# A minibinder against an EthD domain-containing protein

The target was an EthD domain-containing protein from Ustilaginaceae, possibly one domain of a longer chain. Its site was mostly helical, a hydrophobic patch bordered by polar side chains and a loop.

Target sequence: MSTSESSSSPGKWTNGIKLSIYFKKKDALNDEQFSQYYANIHAALAGPVLLRHGCISYTQFHCMSDKARPSVATIFGPDALSPHNPMQVMPYDGCSSFVFASLQDAQGFFKDPETVSVLASDSLTFTDPATMQVTIGYELVAIHDGHAQHN

Starting binder: MTYEEYLKQLLANLFSPKIIKEVYEILSKVFPDLTKEEIEKYIEDKYKFIIRNSEKQYKEAQK

The two are predicted to dock like this:
Amino acid sequence: MSTSESSSSPGKWTNGIKLSIYFKKKDALNDEQFSQYYANIHAALAGPVLLRHGCISYTQFHCMSDKARPSVATIFGPDALSPHNPMQVMPYDGCSSFVFASLQDAQGFFKDPETVSVLASDSLTFTDPATMQVTIGYELVAIHDGHAQHN
Amino acid sequence: MTYEEYLKQLLANLFSPKIIKEVYEILSKVFPDLTKEEIEKYIEDKYKFIIRNSEKQYKEAQK
Repeated sequence: MSTSESSSSPGKWTNGIKLSIYFKKKDALNDEQFSQYYANIHAALAGPVLLRHGCISYTQFHCMSDKARPSVATIFGPDALSPHNPMQVMPYDGCSSFVFASLQDAQGFFKDPETVSVLASDSLTFTDPATMQVTIGYELVAIHDGHAQHN
Repeated sequence: MTYEEYLKQLLANLFSPKIIKEVYEILSKVFPDLTKEEIEKYIEDKYKFIIRNSEKQYKEAQK
């Protein structure tokens, strides 16, 4: 246990790894149907299985798909997304993020028969599985609820 | 709050008539070959799963 490397850092590392899975909605659904199913039904199914495997944090990112381009232009300027600039809106409608204490805990969750039979099966209702992309890494929280975080 | 109160809120929030109707419409659009009975069973299976795990979820929320 090393507390000294964090004593003066400008933020707090979450205790674990963060896995993020991005996807597009099913073409058949509008944004409201996608977001409501994802938030109401899928979250309720996922929670128990995730907690069984020691999930530290589960969050859903509901992309502003119809408003993304004008919103980015408001923040970064009217030319931010023009073809001569490198900035692009990522082509996703949602992202599920999980924090686990270890790769072994994450592996346990994804190998759980209920993850496959209930959660992966349920994702076929509202996501296009061919669009799935994944990132994995470590999260540092520098500001939380408007307050700077220090160790 | 008691577990009975928690469960009543969970059922009201998750399986209100409005949400059930919306879920049915979604399943019929995404899986057009499913019969009404197959869709209803799909919904029932999810409901049973959530209820079966509800006491554990309740206890975690009390921590």

The binder had three helices. Helix 1 touched target N40, helix 2 lay against target Y37 and T125, and helix 3 ran over target L45 and P48. All structures and binding outcomes here were predicted, not measured. Each trial made two swaps in the baseline, the best binder so far, so neither swap's effect was isolated.

## The end of helix 2 and the face of helix 3

Trial 1 made N13F/V30A. Binder N13 had no steady contact, while V30, at the end of helix 2, rested on target K26, L29 and T125. With these swaps, the predicted interaction was reinforced, and the variant became the baseline. F13 settled against target N40, and A30 gave up target L29 but gained a backbone hydrogen bond to target K26. Binder Y42 gained a hydrogen bond to target D122, while binder K46 traded its salt bridge there for a hydrogen bond to the backbone of target V118. Plausibly the ring added buried surface and the alanine allowed a closer approach.

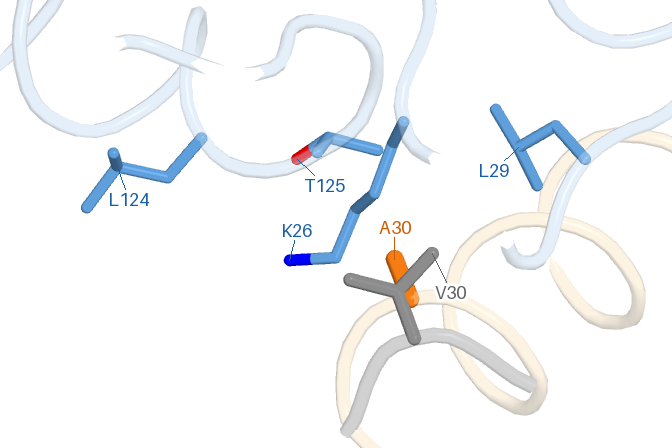
V30A among target K26, L29, L124 and T125, with the old side chain gray, the new one orange and target residues blue. Dashes in these pictures mark polar contacts in a single prediction; the text follows the consensus of the predictions, so the two can differ.

Trial 2, A30P/K46Y, replaced that alanine beside target K26 and the helix 3 lysine touching target L45, V118 and D122. Relative to the baseline, the pair was predicted to strongly disfavor complex formation. No reliable pose emerged. Proline lacks an amide hydrogen and may have distorted the helix end, while tyrosine removed a positive charge beside an aspartate.

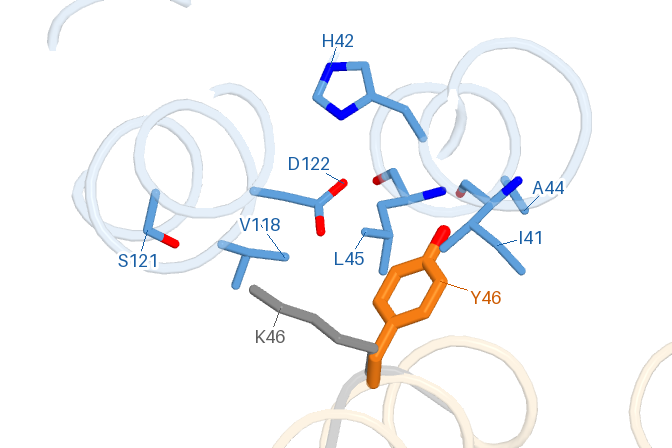
K46Y laid onto the baseline pose, near target L45, V118 and D122.

Trial 3, I50Y/E60K, stayed on helix 3, where I50 sat on target A44 and L45, and E60 on target L51. Predicted affinity afterward stood far below the baseline's. The binder could not be placed with confidence. I suspect tyrosine was too bulky for that hydrophobic spot, though the charge reversal could also have mattered.

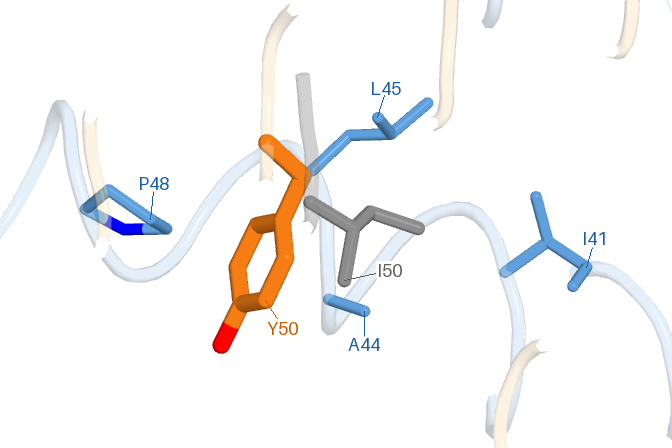
I50Y with target I41, A44, L45 and P48.

Trial 4 made A30Q/Y42S. The alanine touched target K26 and T125, and the helix 3 tyrosine hydrogen-bonded to target D122 and T125. Introducing the pair sharply decreased computed affinity. Q30 kept both neighbors but not the backbone hydrogen bond, and S42 made no steady contact, probably being too short to span the gap.

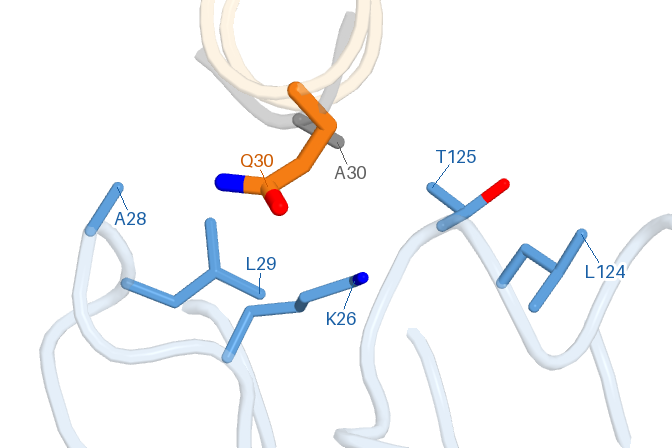
A30Q with target K26, L29 and T125.

Trial 5, I26Y/K29F, changed two helix 2 residues: I26 nestled among target L29, Q33 and Y37, and K29 hydrogen-bonded to target Q33. Modelled affinity for the target worsened greatly. There was no trustworthy pose to inspect, but two aromatic rings may have crowded the surface around target Q33.

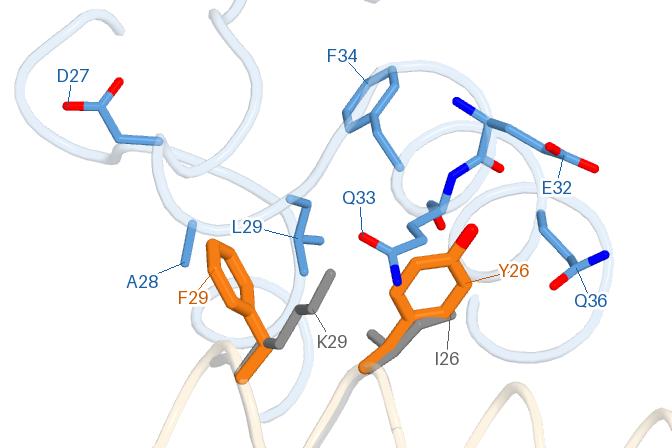
I26Y/K29F laid onto the baseline pose, near target L29, Q33 and Q36.

## The polar margins

Trial 6 made F13L/N53Y, where F13 lay on target N40 and N53, in helix 3, on target P48. In the presence of these swaps, predicted binding appeared diminished. Y53 kept the proline contact and added a hydrogen bond to target E114, but L13 had no steady partner. The new bond perhaps failed to repay the loss of the phenyl ring.

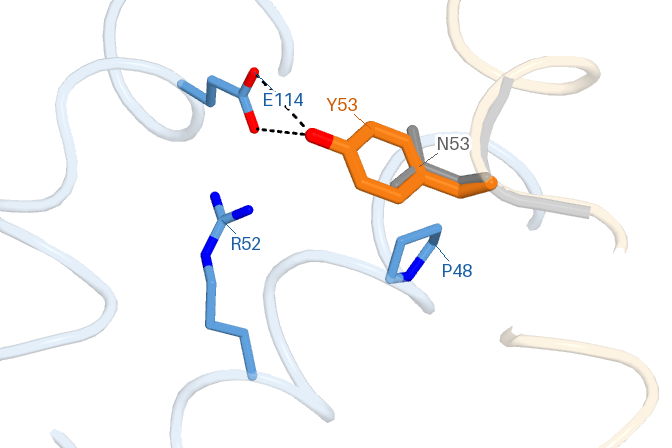
N53Y with target P48, R52 and E114.

Trial 7 was E22Q/A30L, in helix 2. E22 only grazed target Q36, and A30 sat against target K26 and T125. Owing to the pair, the modelled interaction was undermined. Q22 leaned on target Q36 and L30 added target L29 and F126, yet binder L27, F31 and Y42 each lost a contact. The larger leucine may have pushed its neighbors off the surface.

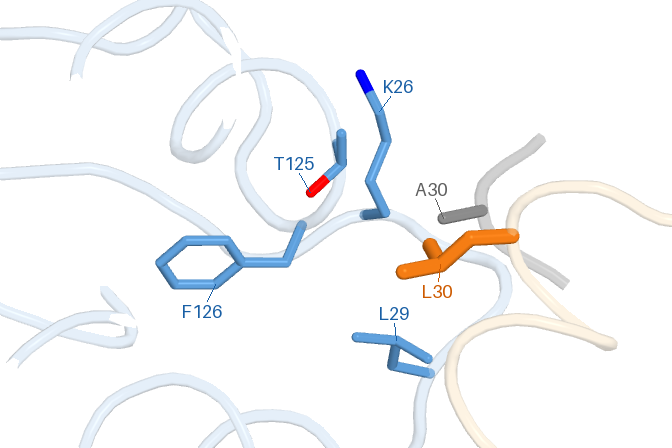
A30L with target K26, L29, T125 and F126.

## The hydrophobic patch and its flanks

Trial 8 made L14A/I50Q. L14, in helix 1, brushed target I41, while I50 covered target A44 and L45. Against the baseline, the swaps seemed to heavily disfavor the predicted complex. No dependable pose was found. Burying a polar amide against nonpolar side chains is costly, and trimming L14 may also have loosened the binder's own fold.

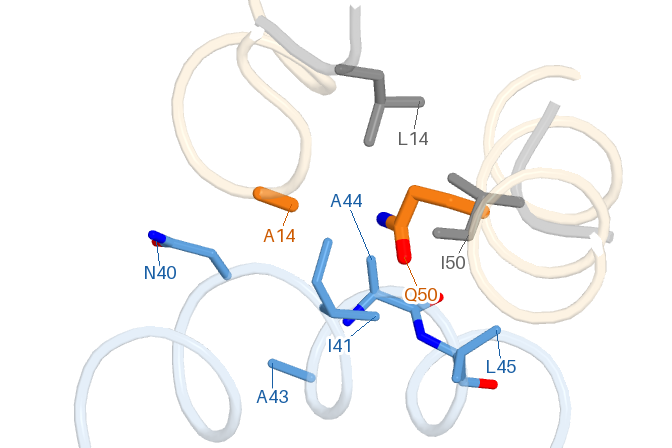
L14A/I50Q laid onto the baseline pose, near target N40, I41, A44 and L45.

In trial 9, F49L/E60I, the helix 3 phenylalanine spanned target L45, V49, E114 and V118, and the glutamate touched target L51. Expected affinity came out below the baseline's. I60 kept its contact, but L49 reached only target V118, suggesting that leucine could not cover what the broad ring had.

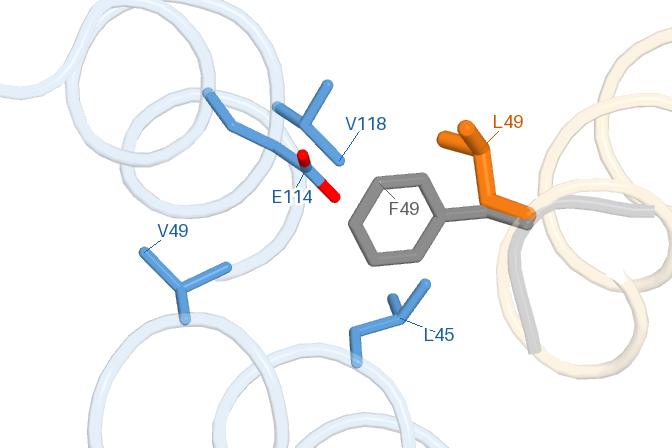
F49L with target L45, V49, E114 and V118.

Trial 10, F31M/I50R, changed the loop phenylalanine resting on target L124 and T125, and again the isoleucine on target A44 and L45. Introducing these greatly decreased predicted affinity. The model gave no convincing arrangement. A charge on the hydrophobic patch was a likely cause, in keeping with the losses when position 50 held tyrosine or glutamine.

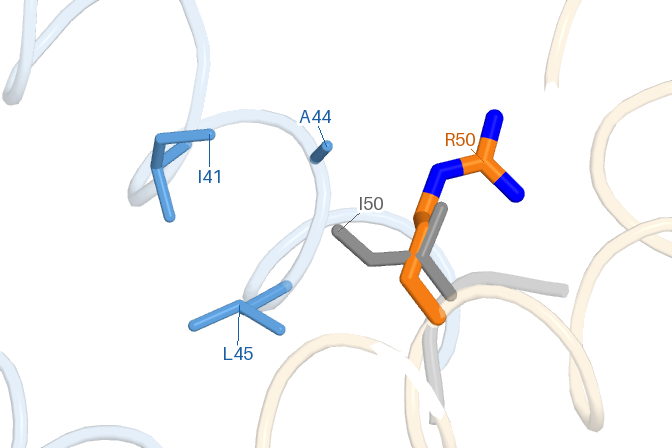
I50R with target I41, A44 and L45.

Trial 11 made I26T/Y42G, at the isoleucine against target L29, Q33 and Y37 and the tyrosine bonded to target D122 and T125. Computed affinity worsened severely. The binder's placement was uncertain, so I can only infer that threonine offered too little nonpolar surface, or that glycine cost both the hydrogen bonds and some helix stability.

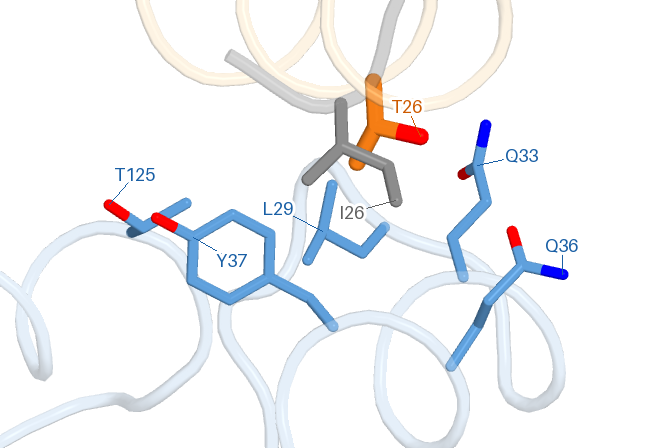
I26T laid onto the baseline pose, near target L29, Q33 and Y37.

Trial 12 was Y47K/Q57V, in helix 3. Y47 skimmed target I41, and Q57 lay on target P48. With both swaps present, predicted binding appeared enhanced, and this became the baseline. V57 stayed on the proline, and K47 made no steady contact. Binder L14 and F15 now met target N40 and I41 respectively, although binder K29 left target Q33 and binder F49 left target V49. Valine may have suited the nonpolar proline better, or removing the tyrosine may have let helix 1 settle in.

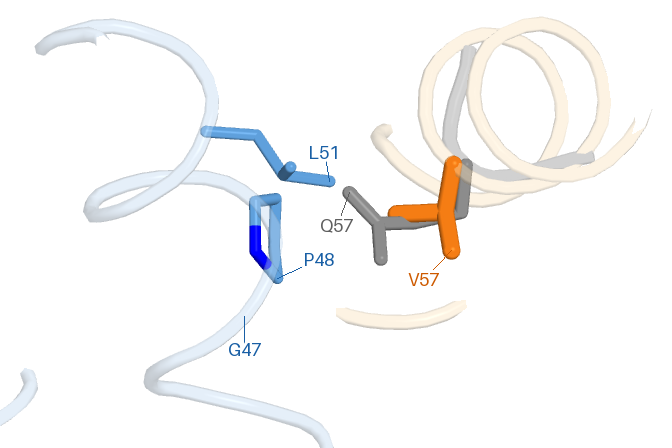
Q57V with target G47, P48 and L51.

## In and around the contacts of helices 1 and 2

Trial 13, I20H/Y24F, altered two helix 2 residues with no steady hold on the target. As a result of the swaps, the predicted interaction weakened. Neither new residue engaged the target, but binder L14 and F15 lost their contacts. Direct contacts did not explain this; the binder's internal packing may have shifted.

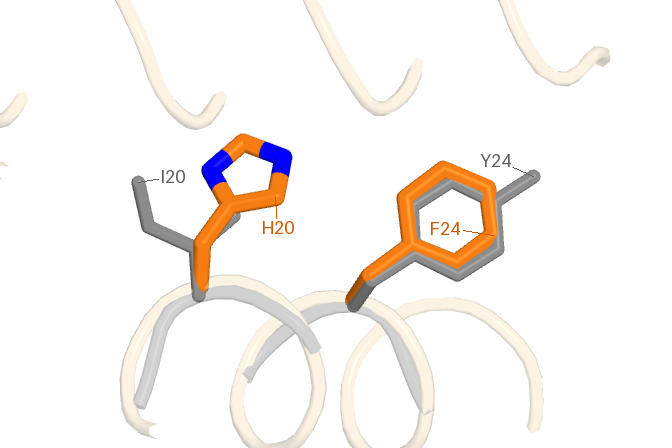
I20H/Y24F, with no target residue near enough to draw.

Trial 14 made L27H/F49M. L27, in helix 2, bridged target Y37 and T125, and F49 lay over target L45, E114 and V118. Compared with the baseline, complex formation was predicted to be far less favorable. No pose was secure enough to read. Histidine may have been too polar, and methionine, like leucine earlier, lacked the flat ring at position 49.

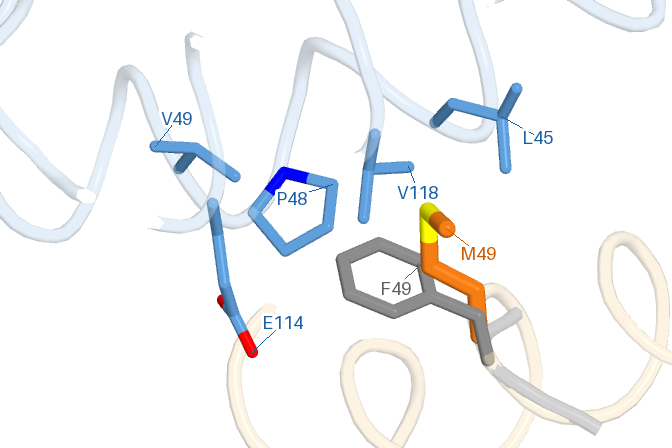
F49M laid onto the baseline pose, near target L45, V49, E114 and V118.

Trial 15, L27I/S28A, revisited the leucine on target Y37 and T125, along with a serine that had no steady contact. Predicted affinity stood about level with the baseline's, and the swaps were not kept. I27 only brushed those two residues, and binder A28 stayed clear. The hydrogen bonds from binder A30 to target K26 and binder Y42 to target D122 went, perhaps offset as binder K29 regained its bond to target Q33 and binder K46 its salt bridge.

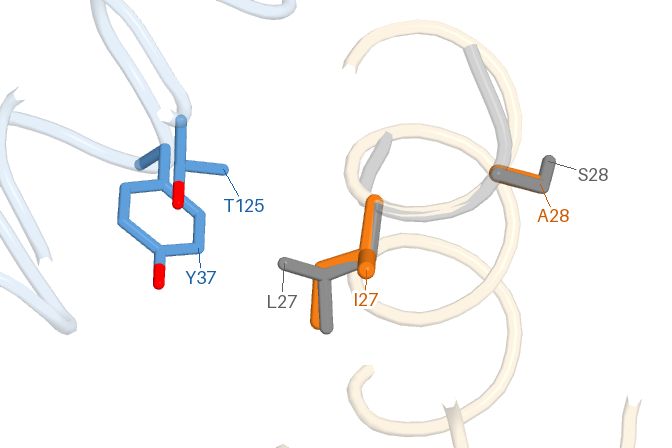
L27I/S28A with target Y37 and T125.

Trial 16 made L14E/E25L, where L14 rested on target N40 and E25 just reached target Q33. Introducing the pair cut modelled affinity steeply. E14 merely grazed target N40, I41 and A44, L25 had no steady contact, and binder F13 and F15 both came away. A carboxylate near nonpolar surface probably unseated helix 1.

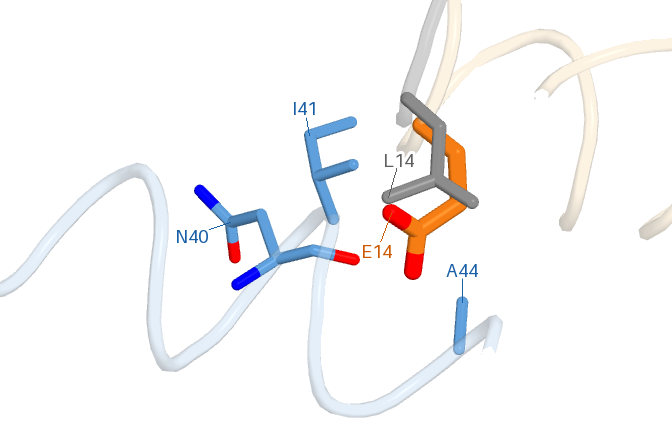
L14E with target N40, I41 and A44.

Trial 17 was F13Y/E22M. F13 lay against target N40, and in this baseline E22 hydrogen-bonded to target Q36. With these swaps in place, computed binding appeared diminished. Y13 added a hydrogen bond to target N40, while M22 touched target Q36 without one. Binder F15 lost target I41, and binder A30 its backbone bond. Together these losses may have outweighed the gain.

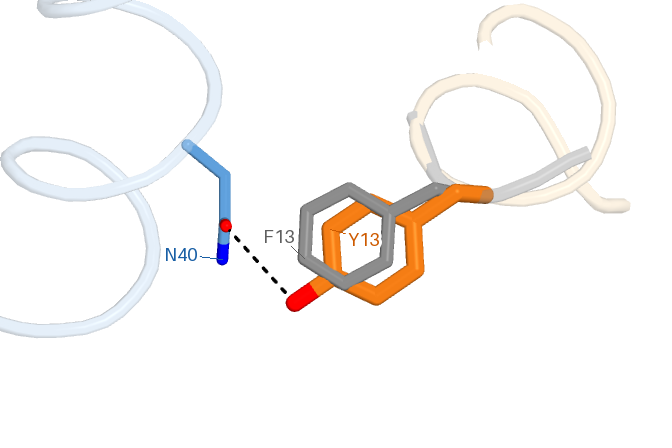
F13Y with target N40.

## The whole interface

The best design came from trial 12 and carried N13F/V30A/Y47K/Q57V. It was predicted to bind far better than the starting binder.

Final binder: MTYEEYLKQLLAFLFSPKIIKEVYEILSKAFPDLTKEEIEKYIEDKKKFIIRNSEKVYKEAQK

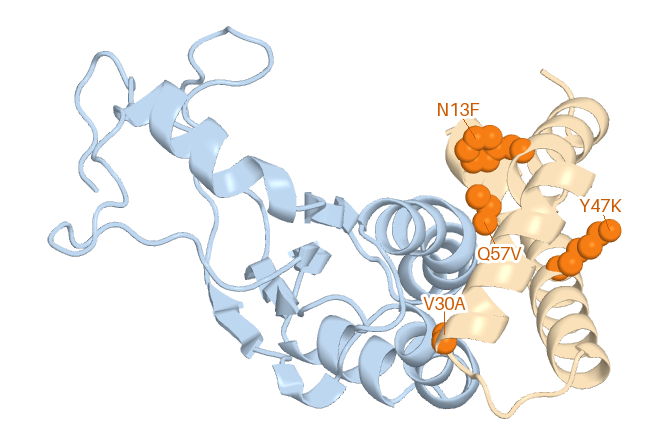
The final complex, with the target pale blue, the binder pale orange and side chains that differ from the start as orange spheres.

The predictions favored a hydrophobic center on the binder: isoleucine at 50 on target A44 and L45, phenylalanine at 49 across target L45 and V118, and aliphatic residues at 26 and 27 beside target Y37, with leucine or isoleucine serving at 27. Around it they favored phenylalanine at 13, leucine at 14, a small alanine at 30, phenylalanine at 31, and valine at 57 together with lysine at 47. Binder Y42 and K46 supplied long, polar partners for target D122.

Because swaps came in pairs, each preference remains an inference. The predictions argued against polar or charged residues at binder positions 14, 26, 27 and 50, proline or larger side chains at 30, and loss of the rings at 42 and 49. They also gave no reason to trade existing packing for an extra hydrogen bond at the margin.